An arginine on one helix of the target, a MarR-type helix-turn-helix protein from Hyphomicrobiales, faced a cluster of aspartates on a 122-residue nanobody. All structures described here were computed, and every effect on binding is a prediction rather than a measurement.

Target sequence: MKNASQDIGLEALLPFMLNKVIKVINSALDRALQEHGMSVAEWRVLATLGFSKIDRPADIAKFTGIDPSTLSRAFDRLEAQGYVERSRPPGSRRGYSMSLTTLGRSVLRRAIKIVRTQHDELLQLMDKQQAKHFLKSVAFLYQKMGQPPELAD

Starting nanobody sequence: EVQLQASGGGFVQPGGSLRLSCAASGSTSGIDFIGWFRQAPGKEREFVSAIDLDKSGDSYYADSVKGRFTISRDNSKNTVYLQMNSLRAEDTATYYCAPRFPGRPLNRDDYWGQGTQVTVSS

Backbone model:
């Protein structure tokens, strides 16, 4: 079995590089959101509920990649802040779904500006053409490797 | 930094009413909402109500208080009020007001101050 890591240095392997970059991106986003009393996990739940049809805890966990215990705490905190509510369909014992409250939607609209500022600051580390090519490459890989079936119409 | 001080708590019988005040010292410019929260002994702090400080003045309520509590604002006194009617034993808690968005994290108790105690008991 051929070892591709011998042809390029271990630090140049995609999983290694992406892990390092993702840690820096998430740290910067977390600091910016914490100034507004929000964690990255809370942001991702709000965004998932506001921009997708995904509303069940297990599906949110799968879509976001957040571990179940962290996600459960995020749900509790978002509910305690009045941003989300839980509902169980009448007669169902299999689980509950999450939804944004009207306050939660208002907070989401404001939080998007923070996240877009962080997104723009990251991309400004590259020139415009380099940033465009980078985003296209990431989107291509996502489409080929990671798109969840429930996002397809 | 704006300082928000909650007051107006007290003892009341079930079915009674109280009006809480949240007085702001300093400017509230740059704050989108003022929210009321409560914490009973041994429980987590939870959302009660919020008011949008922009021209809309939209009001928000937790389901447990909807229809019984009314949030309002008096710009001339730089004060937000929480009118609490039809009080129940489960409304017993320390009540806090805080800016929301930018807001205070629920897990940082040092940001919240003393609050005002509401006790509903026969």
């Amino acid at each position: 079995m051929k070892n591709a890591s011998q042809d390029i240095g271990l630090e140049a392997l995609l999983p290694f590089m992406l892990n390092k970059v993702i840690k820096v991106i998430n740290s910067a986003l977390d600091r910016a959101l914490q100034e507004h009393g929000m964690s990255v996990a809370e942001w991702r739940v709000l965004a998932t509920l506001g921009f997708s049809k995904i509303d069940r805890p297990a599906d949110i966990a799968k879509f976001t990649g957040i571990d179940p215990s962290t996600l459960s705490r995020a749900f509790d905190r978002l509910e305690a802040q009045g941003y989300v509510e839980r509902s169980r369909p009448p007669g169902s014992r299999r689980g509950y779904s999450m939804s944004l409250t009207t306050l939660g939607r208002s907070v989401l609209r404001r939080a998007i500006k923070i996240v877009r500022t962080q997104h723009d600051e990251l991309l400004q580390l590259m020139d415009k053409q380099q940033a465009k090519h980078f985003l296209k490459s990431v989107a291509f890989l996502y489409q080929k490797m990671g798109q969840p079936p429930e996002l397809a119409d | 930094e704006v300082q928000l001080q909650a007051s107006g708590g007290g003892f009341v019988q079930p079915g009674g009413s109280l009006r809480l005040s949240c007085a702001a010292s300093g400017s509230t410019s740059g704050i989108d909402f003022i929210g009321w929260f409560r914490q009973a002994p041994g429980k987590e702090r939870e959302f009660v109500s919020a008011i949008d400080l922009d021209k809309s003045g939209d009001s928000y309520y937790a389901d447990s208080v909807k229809g019984r509590f009314t949030i309002s604002r008096d710009n001339s006194k730089n004060t937000v009020y929480l009118q609490m009617n039809s009080l129940r034993a489960e409304d017993t808690a320390t009540y806090y007001c805080a800016p929301r968005f930018p807001g205070r994290p629920l897990n940082r108790d040092d940001y919240w101050g003393q609050g005002t105690q509401v006790t509903v008991s026969s």

With each chain numbered sequentially, not by an antibody scheme, that arginine was Arg110. It formed salt bridges with the binder's Asp32 in CDR1 and Asp52 and Asp54 in CDR2. From CDR3, Phe101 lay against target His36, Val107, Arg110, Ala111 and Ile114, while framework residues Phe47 and Tyr60 met the surface around target Leu103.

The predicted change in binding for the first design, Pro102Ala, was negligible. This CDR3 proline had rested against target His36, whereas alanine only grazed Glu35 and His36, suggesting that the ring's contact was dispensable. The starting nanobody remained the parent sequence.

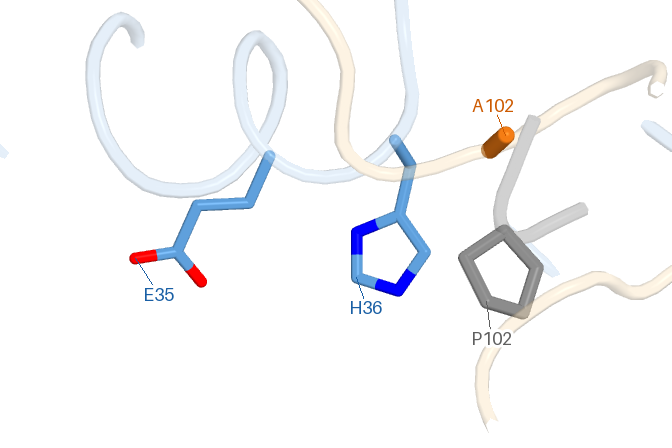
Pro102Ala is shown beside target Glu35 and His36, with the old side chain gray, the new one orange and target residues blue. In every panel, a dashed line is a polar contact in that particular model; the text follows the consensus of the predictions, so the two can differ.

Modelled binding under Pro102Gly was improved. Glycine made little contact with target His36, so added packing could not explain the gain; its flexible backbone may have let the loop settle more favorably. The mutation was carried forward.

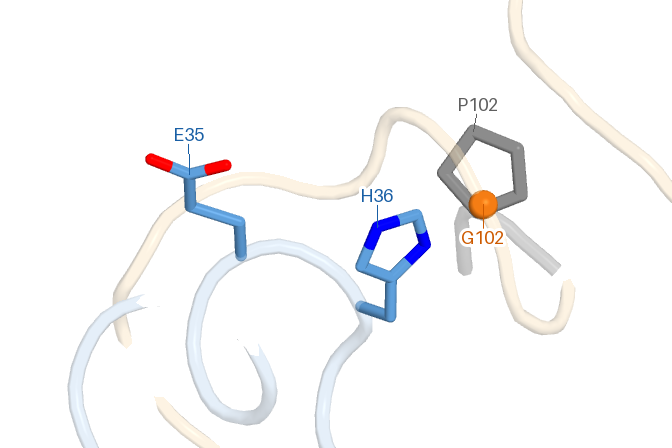
Pro102Gly is shown with target Glu35 and His36.

With Phe33Lys/Gly102His, predicted binding got far worse. Phe33 in CDR1 had covered target Leu103, Val107 and Arg110, and the variant could not be placed reliably. A charge on that largely nonpolar patch, bulk at binder position 102, or both could have been responsible.

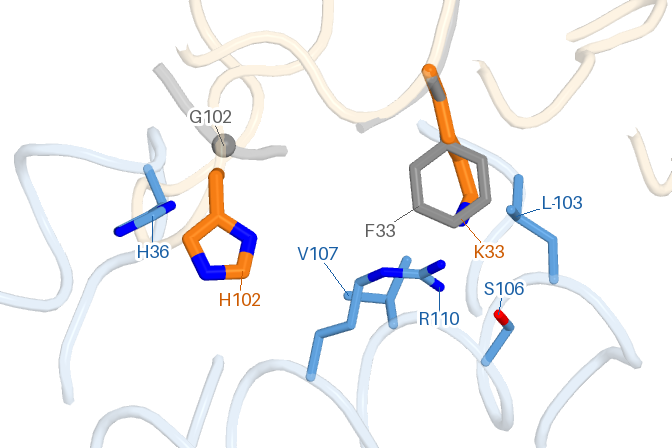
Phe33Lys/Gly102His is laid onto the earlier pose beside target His36, Leu103, Ser106, Val107 and Arg110.

Tighter binding was computed for Gly103Pro/Pro105Ala/Leu106Tyr, all in CDR3. Pro103 packed against target His36, which glycine had only brushed. Ala105 gave up proline's faint contacts, and Tyr106 just reached target Gln34 where leucine had lacked a steady partner. Proline may have added surface and stiffened the loop, but no mutation was tested alone. All three entered the parent sequence.

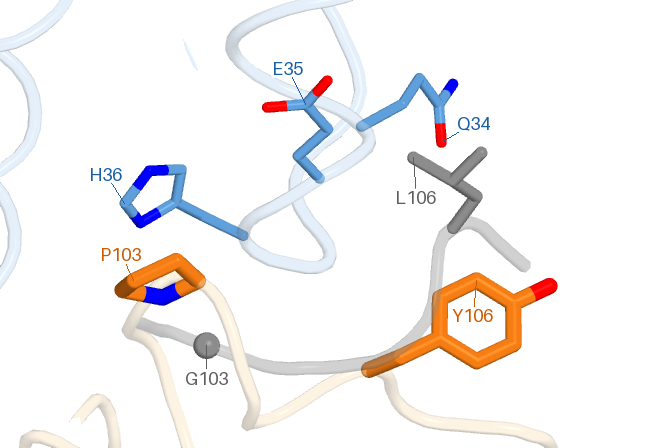
Gly103Pro and Leu106Tyr are shown with target Gln34, Glu35 and His36.

Binding with Gly102Ile was predicted to worsen sharply. Glycine had sat at the edge of target Glu35 and His36, and with isoleucine no dependable complex emerged. This single mutation suggested that the loop had no room there for a bulky, branched side chain.

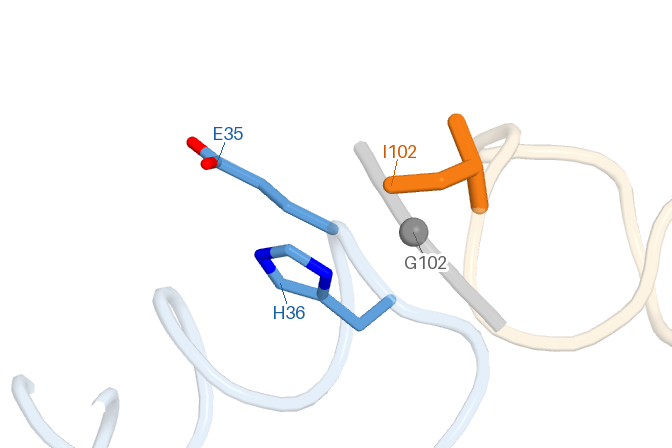
Gly102Ile is shown with target Glu35 and His36.

The Asp52Ala/Arg100Leu/Ala105Ser design was expected to bind about as well as the parent sequence. Ala52 lost the salt bridge to target Arg110, while Leu100 in CDR3 settled against target Gln81 and Tyr83, which arginine had scarcely reached. The backbone of binder residues 101 and 102 gained hydrogen bonds to target Tyr83 and Gly37, and Ser105 made no lasting contact. Gains and losses may have cancelled, or each may have been small. The design was not kept.

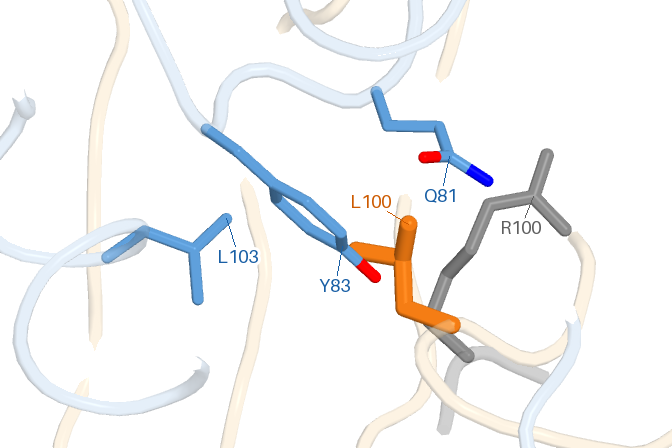
Arg100Leu is shown with target Gln81, Tyr83 and Leu103.

The predicted effect of Phe101Leu was a decrease in binding. Leucine retained contact with target His36, Val107 and Arg110 but lost Met38, Ala111 and Ile114. Hydrophobic character alone was apparently insufficient without the reach of the aromatic ring, and Phe101 stayed.

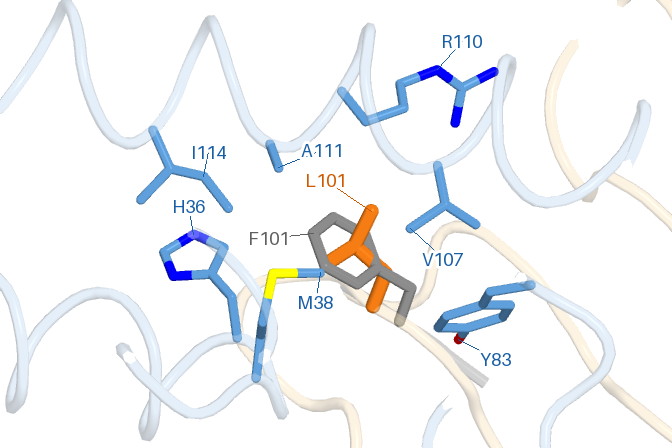
Phe101Leu is shown among target His36, Met38, Tyr83, Val107, Arg110, Ala111 and Ile114.

Under Ala50Leu/Arg100Lys/Tyr106Asn, modelled binding was impaired. Leu50 in CDR2 made fuller contact with target Leu103, and Lys100 hydrogen-bonded to target Gln81, while Asn106 lost tyrosine's light touch on target Gln34. These contacts, mostly gains, did not explain the decline.

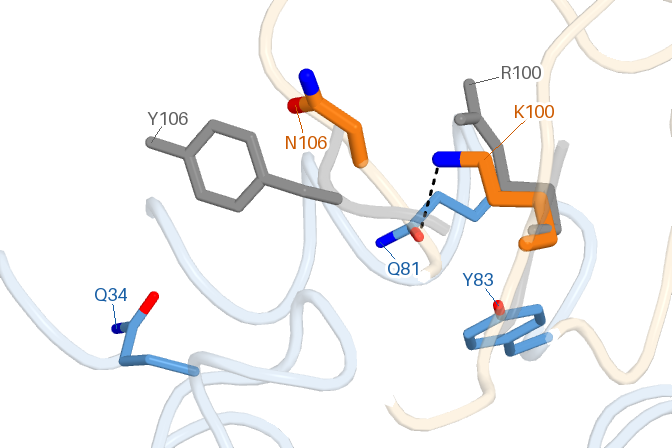
Arg100Lys and Tyr106Asn are shown with target Gln34, Gln81 and Tyr83.

When it came to Asp52Ala/Arg100Leu/Pro103Leu, predicted binding stayed about where it was. The salt bridge from Asp52 disappeared again, and this time Leu100 only skimmed the target. Leu103 packed against target His36 as proline had, suggesting that either nonpolar residue could serve. The parent sequence was unchanged.

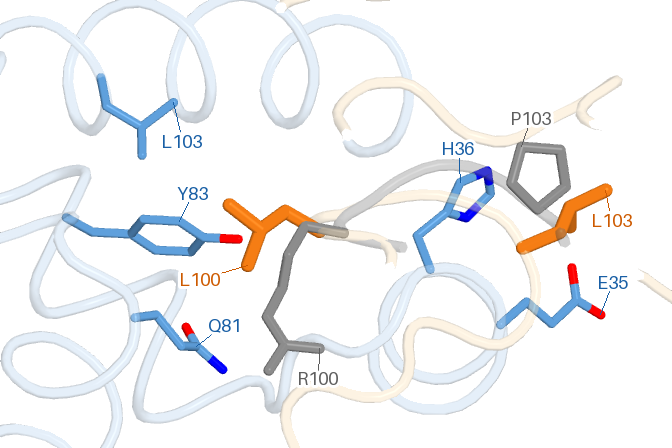
Arg100Leu and Pro103Leu are shown with target Glu35, His36, Gln81, Tyr83 and Leu103.

Essentially unaltered binding was computed for Asp52Ala alone. This isolated the loss of its salt bridge to target Arg110, which was perhaps tolerated because the binder still carried Asp32 and Asp54. The mutation was not adopted.

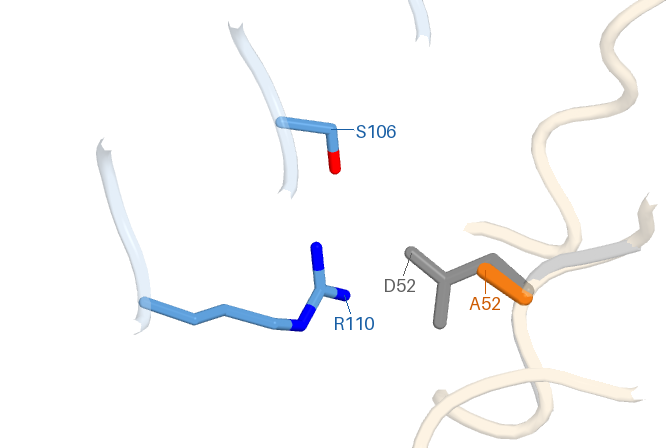
Asp52Ala is shown with target Ser106 and Arg110.

Predicted binding with Asp32Ser/Gly102Asn worsened greatly. Ser32 still lay against target Arg110 but offered a hydrogen bond in place of the salt bridge, and Asn102 made only glancing contacts with target Glu35, His36 and Gly37. The cost of the lost charge could not be separated from that of the larger loop residue.

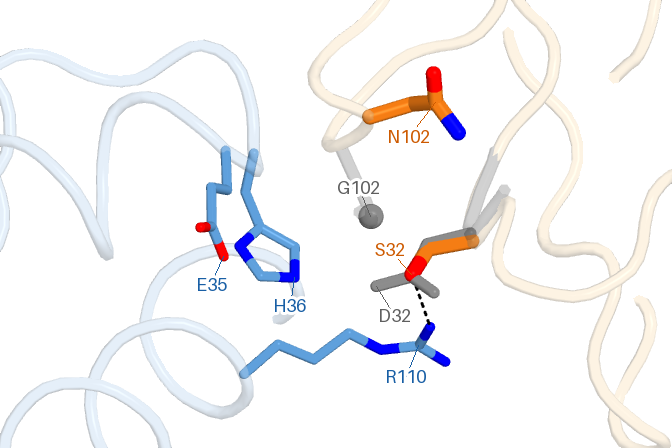
Asp32Ser/Gly102Asn is shown with target Glu35, His36 and Arg110.

Phe101Leu/Gly102Asp was expected to leave the nanobody far less able to bind. Its position on the target became too uncertain to assign contacts. Because Phe101Leu alone had been less damaging, aspartate probably added to the harm, through crowding or repulsion from target Glu35.

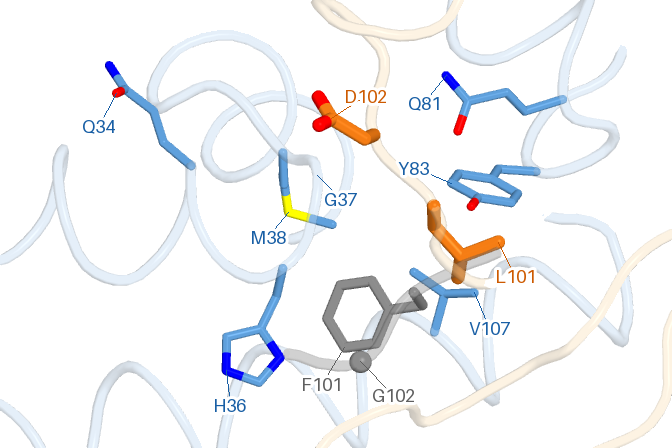
Phe101Leu/Gly102Asp is shown with target Gln34, His36, Gly37, Met38, Gln81, Tyr83 and Val107.

For Asp32Leu, the computed change in binding was a decrease. Leucine preserved the packing against target Arg110 but could not form the salt bridge, and new contacts elsewhere, including a backbone hydrogen bond from binder Gly102 to target His36, did not compensate. Charge thus seemed to matter more at binder position 32 than at 52.

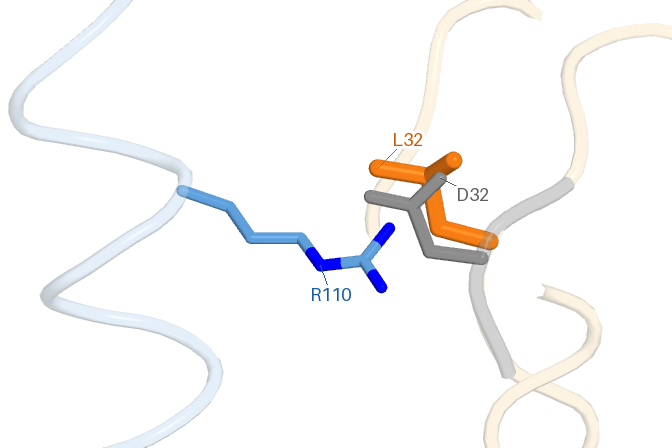
Asp32Leu is shown with target Arg110.

Modelled binding under Phe101Gln/Gly102Lys was severely impaired. The mutations replaced the ring spanning target Met38, Val107 and Ile114 with a polar amide and put a long, charged chain next to it. No trustworthy arrangement was found, and either change could have contributed.

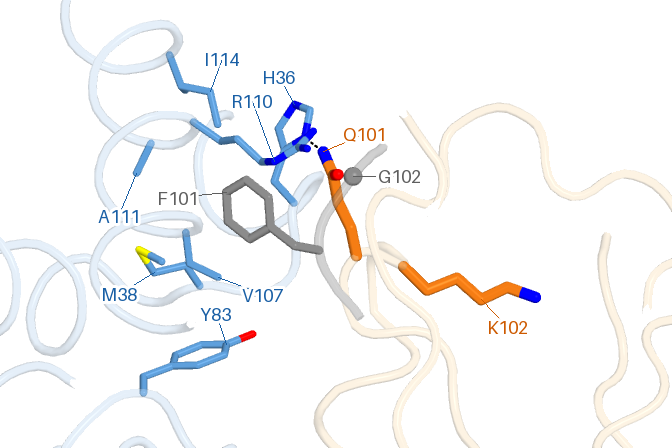
Phe101Gln/Gly102Lys is shown with target His36, Met38, Tyr83, Val107, Arg110, Ala111 and Ile114.

With Arg100Leu/Gly102Ala, predicted binding got better. Both positions had previously touched the target only lightly. Leu100 now packed against target Gln81 and Tyr83, and the Ala102 backbone hydrogen-bonded to that of target His36 and Gly37. The binder's Phe101 gained a backbone hydrogen bond to target Tyr83, and its Pro103 and Arg104 met target Glu35 and Gln34, although its Phe37 lost contact with target Gln81. Alanine may have steadied the loop while remaining small enough to fit. Neither residue had brought a gain in earlier contexts, so the credit belonged to the pair, which was carried forward.

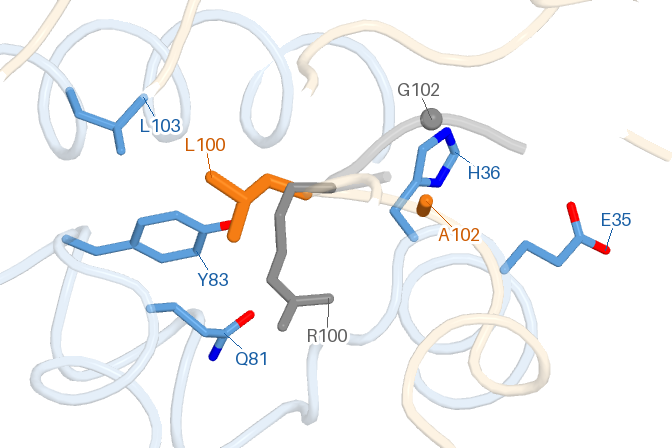
Arg100Leu/Gly102Ala is shown with the old binder laid onto the new pose, beside target Glu35, His36, Gln81, Tyr83 and Leu103.

Roughly unaltered binding was computed for Asp54Asn. The neutral amide gave up the salt bridge and hardly contacted target Arg110, implying that this aspartate, like binder Asp52, was individually dispensable. The parent sequence was retained.

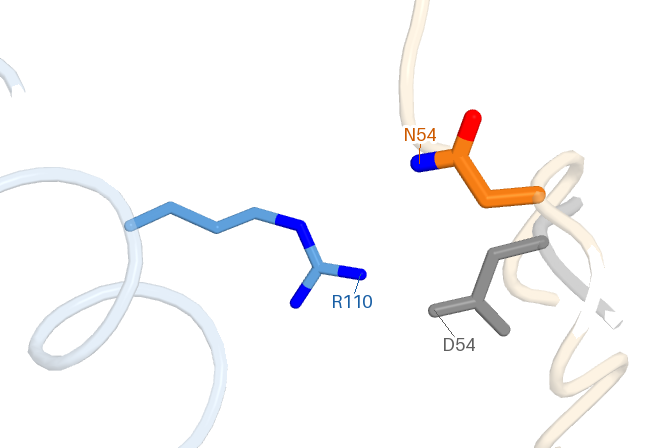
Asp54Asn is shown with target Arg110.

The best design therefore differed from the start by Arg100Leu/Pro102Ala/Gly103Pro/Pro105Ala/Leu106Tyr, all in CDR3. It was predicted to bind far better than the starting nanobody, with a confidently modelled interface.

Final sequence: EVQLQASGGGFVQPGGSLRLSCAASGSTSGIDFIGWFRQAPGKEREFVSAIDLDKSGDSYYADSVKGRFTISRDNSKNTVYLQMNSLRAEDTATYYCAPLFAPRAYNRDDYWGQGTQVTVSS

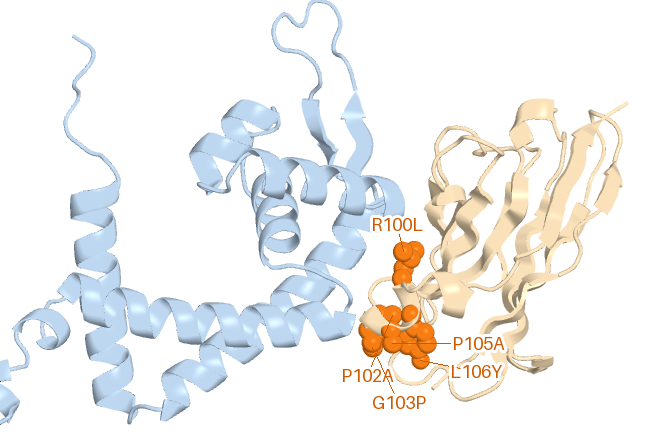
The final complex is shown with the target pale blue, the binder pale orange and the side chains that differ from the start as orange spheres.

Overall, the predictions favored a binder with phenylalanine at 101 to span the target's patch around Met38, Val107 and Ile114, and an acidic residue at 32 to pair with target Arg110. Either CDR2 aspartate could be spared singly. The binder's aromatic Phe33, Phe47 and Tyr60 surrounded target Leu103, though their separate contributions were untested. In CDR3, the favored combination was leucine at 100 against target Gln81 and Tyr83, a very small residue at 102 to let the backbone approach target His36 and Gly37, and proline or possibly leucine at 103. The changes to avoid were shrinking Phe101, neutralizing Asp32 and, above all, placing a bulky or charged side chain at binder position 102.